How does a small protein grip a surface that combines the edge of a beta strand, greasy side chains and acidic groups? The strand needs hydrogen-bond partners, the nonpolar patches need a close fit, and the charges need water or a polar neighbor. The target here is the FAD-binding PCMH-type domain of cytokinin dehydrogenase 7 from rice (Oryza sativa subsp. japonica). Every structure and binding verdict below comes from computation rather than experiment.

Target sequence: VAAAPEAVLHPATPAEIAELVRFSASSPSPFPVAPRGQGHSARGQSLAPGGVVVDMRALASRRGRVNVSAGAAPYVDAGGEQLWADVLRATLEHGLAPRVWTDYLRITVAGTLSNAGIGGQAFRHGPQIANVLELDVITGTGDMVTCSRDKDSDLFFAVLGGLGQFGIITRARIGLMPA

Starting minibinder, 77 residues: RRRFRKREVEVRDPNGTIRVYLEASRSPDGSPRIFRKITSEGGSEPSPPFLELVARMEAFLASLAELDAEEEEEEEQ

Predicted starting complex, target first:
């Protein structure tokens, strides 16, 4: 396999990622677009050969990427690029926490929710999937879709069921309980 | 100020010896501008696939500048 160049985009907004996917999909010769999360890319491996790697962490410091809604049915809206450590910290400030979370807190929300199934990881991720109420996903055609168990559910479960091939998660709504 | 955000793309050849940094912004007159910086070690020449990817990223960045202009018009109304 011939070696290929690779570009890295540092997006300012989720909409820019959607536009990149659309730009590629509308090309006579589409190029791959692959998201990259926190600290888990293999050294020397190309994530999107001949295409574009999206540095999702570029979104992390923007306002509004973690929003807790306290109330009778509490939840947090977390950008897919946010680390679980930061999400948990924000929810604990409200006396709330997700019912189940991973022991490895230095991984992004999107990374744990869309990761390809490792046998033990698929078992561990089952409880986290049960707490996911809603997702924002950028599809392979560049459409930004909000999905849930009750809306566009095939996409919702396909994305949560393991493979990041079905879309890029830009936001997840996670149910909370008293901590 | 958010209307005129810099956008950054870096393009690397497979060996990492040639890199192009692209930054999209606007000139004072509002026209789109792309700044390009090329870094090369050892005198390597960029390959046609590398140059093609750079050109695609420049085109993409130009399309984002058009999106910013549309947002600016909507906010002024």
């Amino acid at each position: 396999v011939a070696a290929a160049p690779e570009a890295v985009l540092h997006p300012a907004t989720p909409a820019e990622i959607a536009e990149l996917v659309r730009f590629s999909a509308s090309s006579p010769s589409p190029f791959p677009v692959a998201p990259r999360g926190q600290g888990h890319s293999a050294r020397g491996q190309s994530l999107a050969p001949g295409g574009v790697v999206v540095d999702m962490r570029a979104l992390a410091s923007r306002r509004g990427r973690v929003n807790v809604s306290a109330g009778a049915a509490p939840y947090v809206d977390a950008g897919g690029e946010q680390l679980w450590a930061d999400v948990l910290r924000a929810t604990l400030e409200h006396g709330l926490a997700p019912r189940v979370w991973t022991d490895y807190l230095r991984i992004t929300v999107a990374g744990t929710l869309s990761n390809a199934g490792i046998g033990g990881q698929a078992f561990r991720h089952g409880p986290q999937i049960a707490n996911v109420l809603e997702l924002d996903v950028i599809t392979g055609t560049g459409d930004m879709v909000t999905c849930s168990r009750d809306k566009d559910s095939d996409l919702f479960f396909a994305v949560l069921g393991g493979l990041g091939q079905f879309g890029i998660i830009t936001r997840a709504r996670i149910g909370l309980m008293p901590a | 100020r958010r209307r005129f955000r810099k956008r950054e793309v870096e393009v690397r050849d497979p060996n990492g010896t040639i890199r192009v940094y692209l930054e999209a912004s606007r000139s004072p007159d509002g026209s789109p501008r792309i700044f390009r910086k090329i870094t090369s070690e050892g005198g390597s020449e960029p390959s046609p696939p590398f140059l093609e990817l750079v050109a695609r990223m420049e085109a993409f960045l130009a399309s984002l500048a058009e999106l910013d202009a549309e947002e600016e018009e909507e906010e002024e109304q």

Residues belong to the binder unless marked as the target's. The binder's first strand pairs with the target's edge strand, with E8, E10 and R12 forming backbone hydrogen bonds to target H10, V8 and E6. The binder's helix lies alongside, running from target P5 across target F31 and F23 to target E19. Each candidate is compared with the template, the best design so far.

Problem. Is the candidate with R56->Q and L61->F predicted to bind more strongly or more weakly than the starting template?

Solution. More strongly, and it becomes the template. On the helix, Q56 keeps arginine's contact with target F31 and its hydrogen bond to the backbone of target S29, while adding one to target S27. F61 reaches target L9, which leucine did not steadily touch, and E52 gains a hydrogen bond to target S29. The amide may suit the serine loop and the ring may extend the nonpolar contact, but their shares cannot be separated.

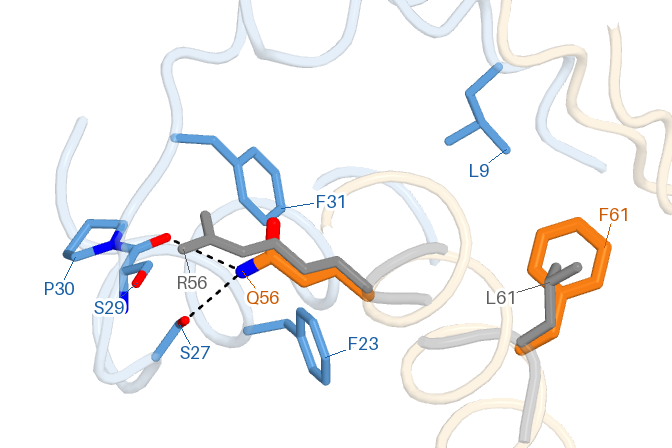
R56->Q and L61->F near target L9, S27, S29 and F31, with old side chains gray, new ones orange and target residues blue. The close-ups each come from a single predicted structure, whose polar contacts are dashed; only those that persist from model to model count as bonds in the text.

Problem. Do R3->W and L53->H improve predicted binding?

Solution. No, they are a large step backward. Loop position 3 has no steady contact either way. L53 rests against target P5, E6 and A7; histidine gives up A7, reaches target G50 and G51, and hydrogen-bonds to the latter's backbone. V11, F50 and Q56 also lose contacts. A polar ring probably fits this spot less well than leucine.

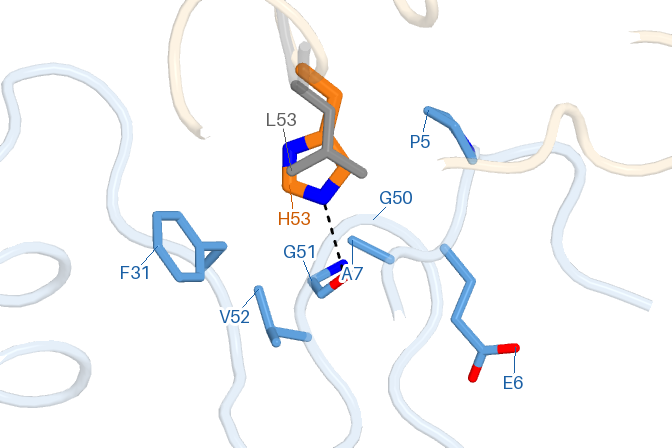
L53->H beside target P5, E6, A7, G50 and G51.

Problem. Would you expect V11->P and F60->W to loosen the binder's hold?

Solution. Yes, the modelled hold loosens greatly. P11 still touches target A7, but proline lacks a backbone NH and generally suits strands poorly. F60 nestles among target L9, E19, L20 and F23; tryptophan loses E19, and F61 leaves target L9. Strand distortion or crowding could be responsible.

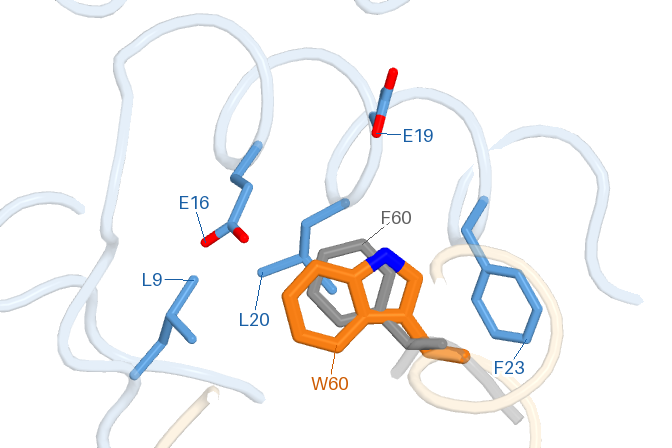
F60->W among target L9, E19, L20 and F23.

Problem. Which way does predicted affinity move with R3->P and R7->L?

Solution. Downward. Position 3 still has no steady contact. On the first strand, R7 forms a salt bridge with target E16. Leucine touches target L9, P11 and E16 but cannot pair with a charge, and the hydrogen bonds to target S27 from Q56 and to target S29 from E52 disappear. The added nonpolar contact apparently fails to compensate.

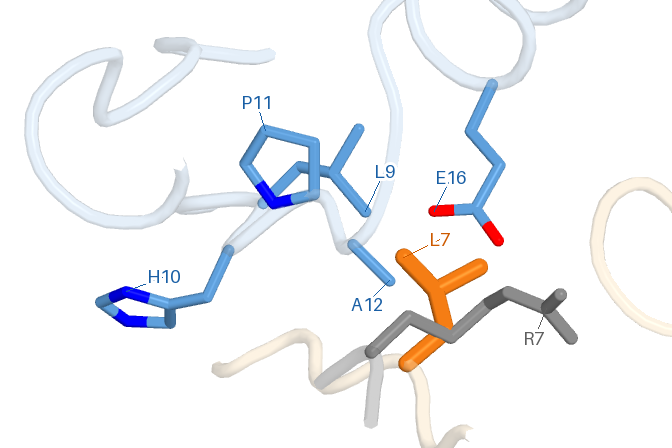
R7->L near target L9, P11 and E16.

Problem. True or false: R7->H and L64->K weaken predicted binding.

Solution. True. H7 reduces the salt bridge with target E16 to a hydrogen bond. L64 lies against target E16 and E19, and lysine keeps the first contact while forming a salt bridge with the second. Meanwhile F60 loses target L9. A new charge pair evidently does not guarantee a net gain.

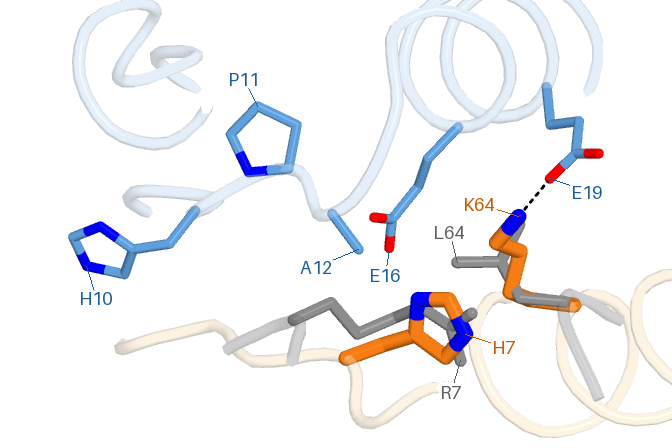
R7->H and L64->K facing target E16 and E19.

Problem. Is the candidate with R7->L and E10->D a stronger or weaker binder in the model?

Solution. Weaker. D10 preserves the backbone hydrogen bond to target V8, while L7 again forfeits the salt bridge, and both F60 and F61 lose target L9. The same result with a different accompanying edit points toward leucine at position 7 as the liability.

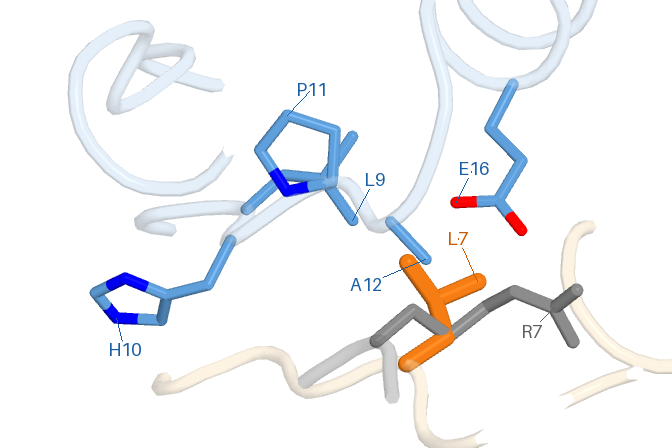
R7->L alongside target L9, P11 and E16.

Problem. Are V9->F and L53->N a predicted improvement on the template?

Solution. No, they are a major setback, and the candidate cannot be placed reliably on the target. V9 had touched target L9, and L53 target P5 through A7. Extra bulk on the strand or lost nonpolar surface on the helix might be at fault, but there are no trustworthy new contacts to judge by.

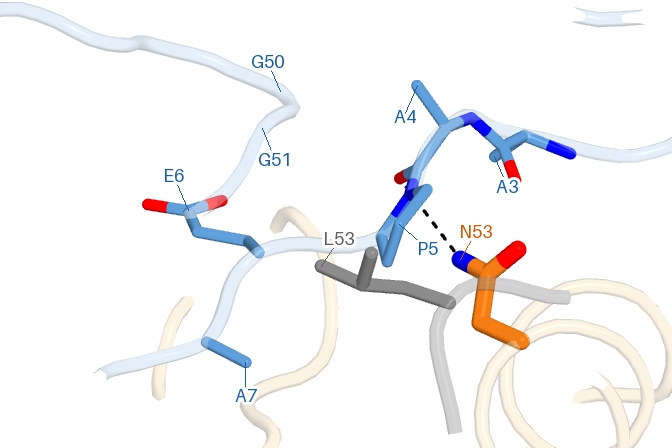
L53->N near target P5, E6 and A7.

Problem. Should R7->W and F60->Y be expected to loosen the hold?

Solution. Yes, the predicted hold is far looser, with no dependable bound arrangement. Tryptophan removes the charge facing target E16, and tyrosine adds a hydroxyl to the ring that sat by target L20 and F23. Either explanation remains conjecture.

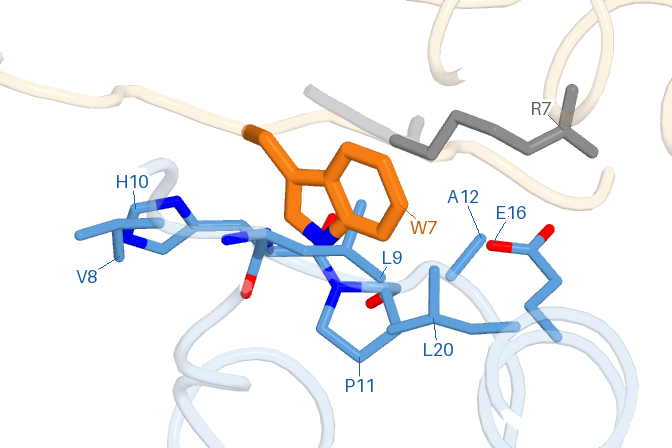
R7->W near target L9, P11 and E16, with the candidate laid onto the template's pose.

Problem. Where does computed affinity go with R7->K and F61->M?

Solution. It falls. Lysine retains the salt bridge to target E16, and R5 gains contact with target A12, but methionine loses phenylalanine's contact with target L9. That suggests the ring matters, although lysine may also be an imperfect substitute for arginine.

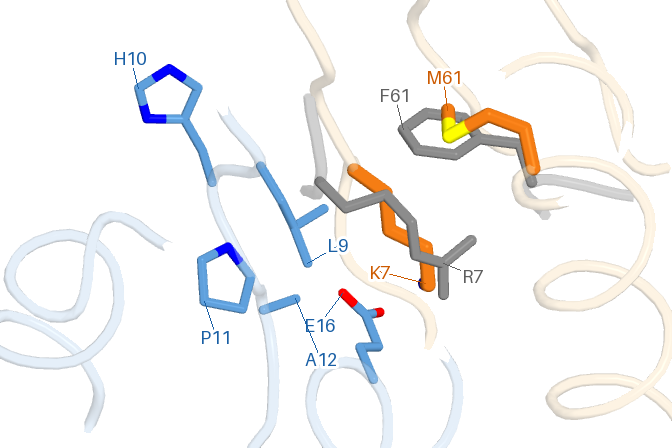
R7->K and F61->M near target E16 and L9.

Problem. True or false: E52->D and E76->N make a weaker binder in the model.

Solution. False; predicted binding barely shifts, and the template stays. The shorter D52 drops the hydrogen bond to target S29, while position 76, at the helix's end, has no steady contact before or after. That hydrogen bond seems dispensable.

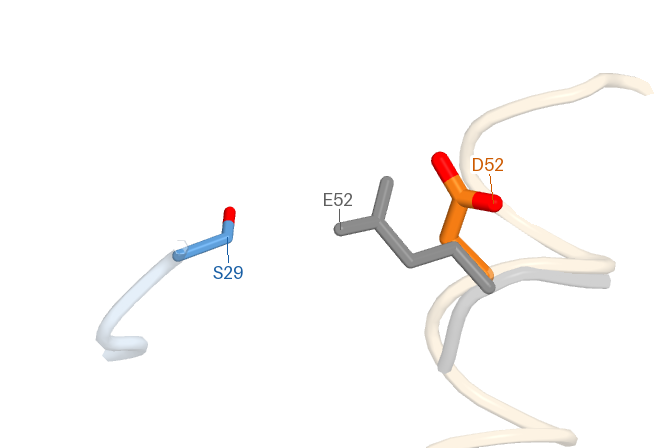
E52->D beside target S29.

Problem. Do Q56->T and L64->R give stronger or weaker predicted binding?

Solution. Weaker. Threonine still touches target F31 but loses the hydrogen bonds to target S27 and S29, probably for lack of reach. R64 keeps target E16 and loses target E19, forming no salt bridge. M57 and A59 also lose target F31 and F23, respectively.

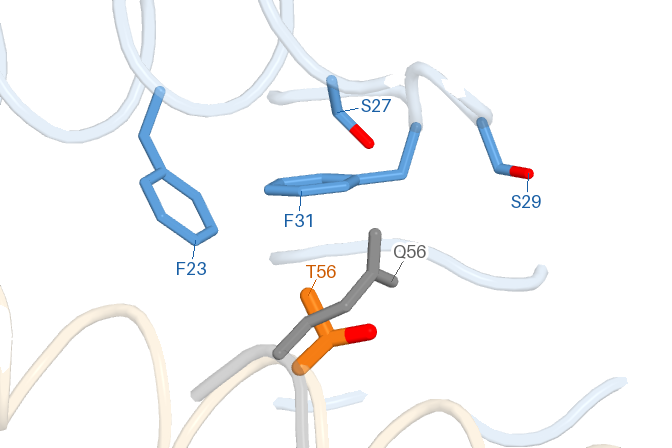
Q56->T near target S27, S29 and F31.

Problem. Does the candidate with I34->V and S63->H improve on the template's predicted binding?

Solution. Yes, and it becomes the template. Position 34, on the third strand, has no steady target contact either way. On the helix, S63 only grazes target F23, whereas the longer histidine hydrogen-bonds to target E19. That bond is a plausible cause, though an indirect effect of V34 cannot be excluded.

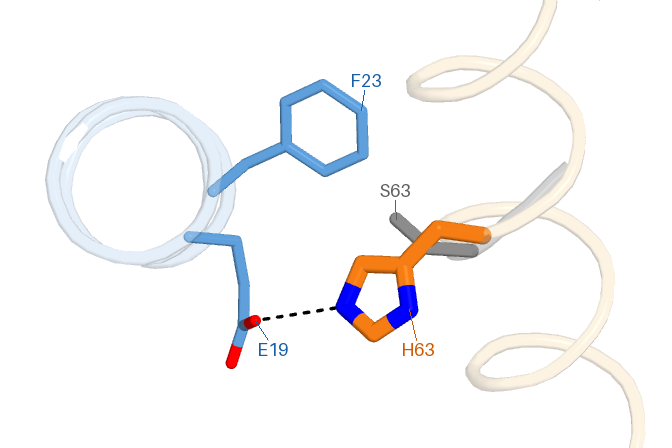
S63->H near target E19 and F23.

Problem. Would you expect the hold to loosen with F50->Y and A59->I?

Solution. Yes, the computed hold weakens sharply. F50 lies against target P5, which tyrosine merely brushes. I59 touches target F23 just as alanine does. Poorer proline contact or a branched side chain crowding the helix face may contribute, but these modest contact changes do not explain so large a loss.

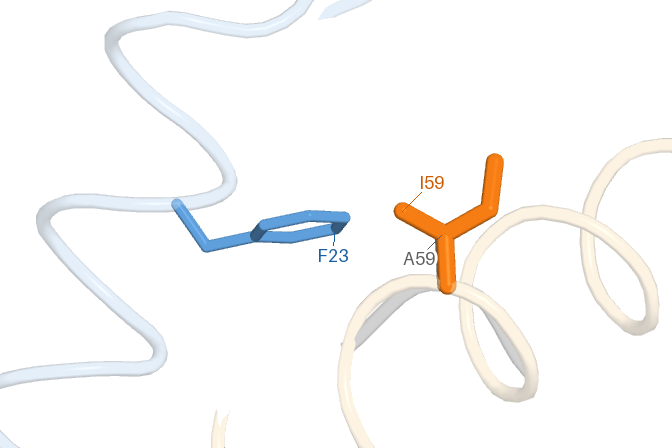
A59->I against target F23.

Problem. In which direction do R5->Q and E8->K move predicted affinity?

Solution. Neither; it stays about level, and the template is kept. Loop residue R5 skims target A12, and glutamine skims target A12, T13 and R62. K8 keeps both the backbone hydrogen bond and the close contact with target H10. Backbone pairing needs no particular charge, which may be why the reversal is tolerated.

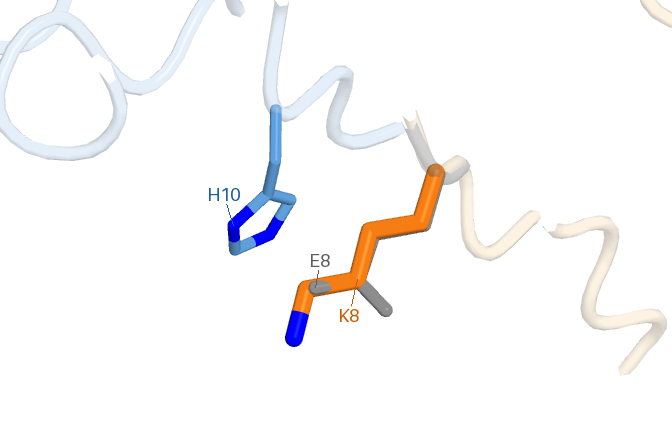
E8->K beside target H10.

Problem. True or false: E52->K and F60->W reduce predicted binding.

Solution. True, and by a wide margin. K52 turns a faint contact with target S29 into a hydrogen bond. W60 exchanges target E19 for target E16, while E8 loses its pairing with target H10 and Q56 its bond to target S27. As in the earlier W60 candidate, the larger ring may be pushing the interface out of alignment.

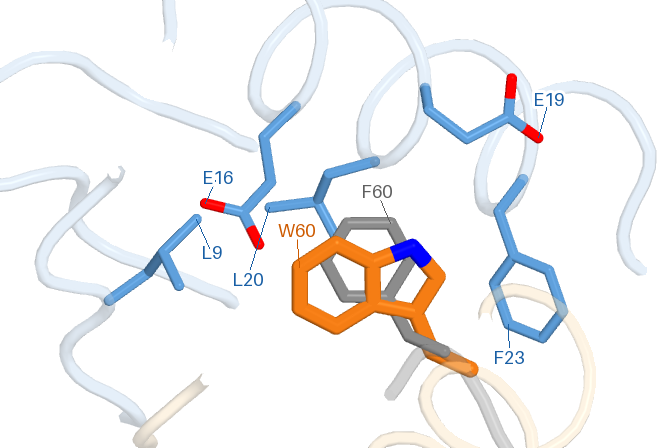
F60->W among target L9, E16, L20 and F23.

Problem. Is the F60->Y, L64->E candidate predicted to be the stronger or the weaker binder?

Solution. Much weaker. Y60 hydrogen-bonds to the backbone of target E16 but loses target E19. E64 touches target E19 and no longer target E16, placing a negative charge beside an acidic patch. A59 and F61 lose their nonpolar contacts too. Repulsion and a poorly accommodated hydroxyl could both contribute.

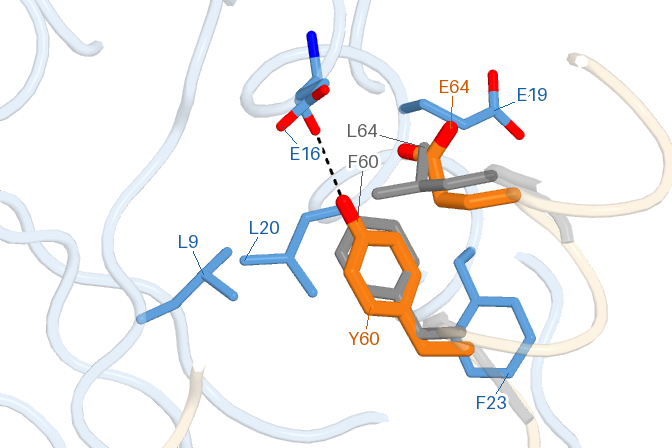
F60->Y and L64->E near target E16, E19, L20 and F23.

Problem. Do R12->V and L53->F amount to an improvement in modelled binding?

Solution. No, they set it far back. V12 keeps the backbone bond to target E6. F53 gains target F31 and G50 but loses target E6, and P49 loses target P5. Taken with histidine and asparagine, this suggests that position 53 needs leucine's shape as well as its nonpolar character.

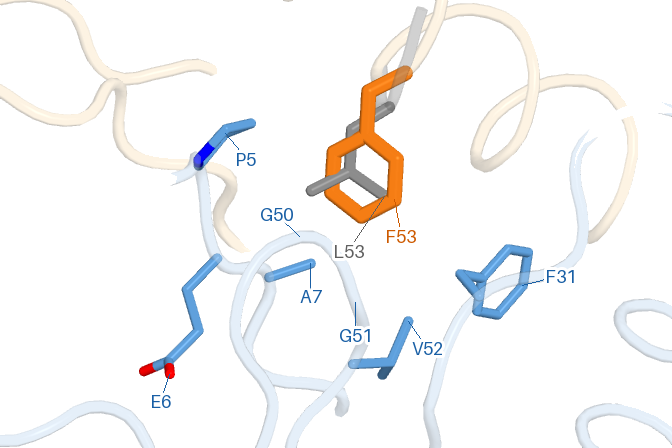
L53->F among target P5, A7, F31, G50 and G51.

The best design carries I34->V, R56->Q, L61->F and S63->H. It is predicted to bind far better than the start, with a confidently modelled interface.

Final sequence: RRRFRKREVEVRDPNGTIRVYLEASRSPDGSPRVFRKITSEGGSEPSPPFLELVAQMEAFFAHLAELDAEEEEEEEQ

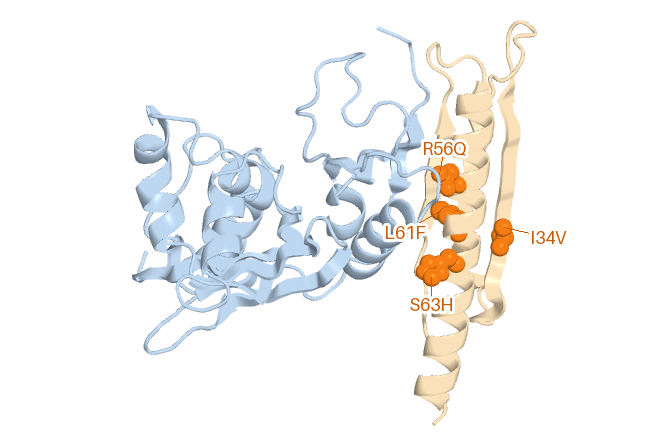
The whole final complex, with the target pale blue, the binder pale orange and side chains that differ from the start as orange spheres.

Because the edits come in pairs, individual preferences remain inferences. The predictions favor an intact strand pairing through positions 8, 10 and 12, with valines at 9 and 11 and arginine at 7 facing target E16. On the helix they favor closely fitted nonpolar residues: F50 and L53 against target P5, M57 by target F31, small A59 against target F23, F60 among target L9, L20 and F23, F61 on target L9, and L64 along target E16 and E19. Polar side chains need enough reach, as with Q56 toward target S27 and S29 and H63 toward target E19.

Positions 5, 8, 52 and 76 appear to tolerate some variation. The predictions argue against proline in the pairing strand, losing the positive charge at 7, rings or polar groups at 53, tryptophan or tyrosine at 60, and charged residues at 64.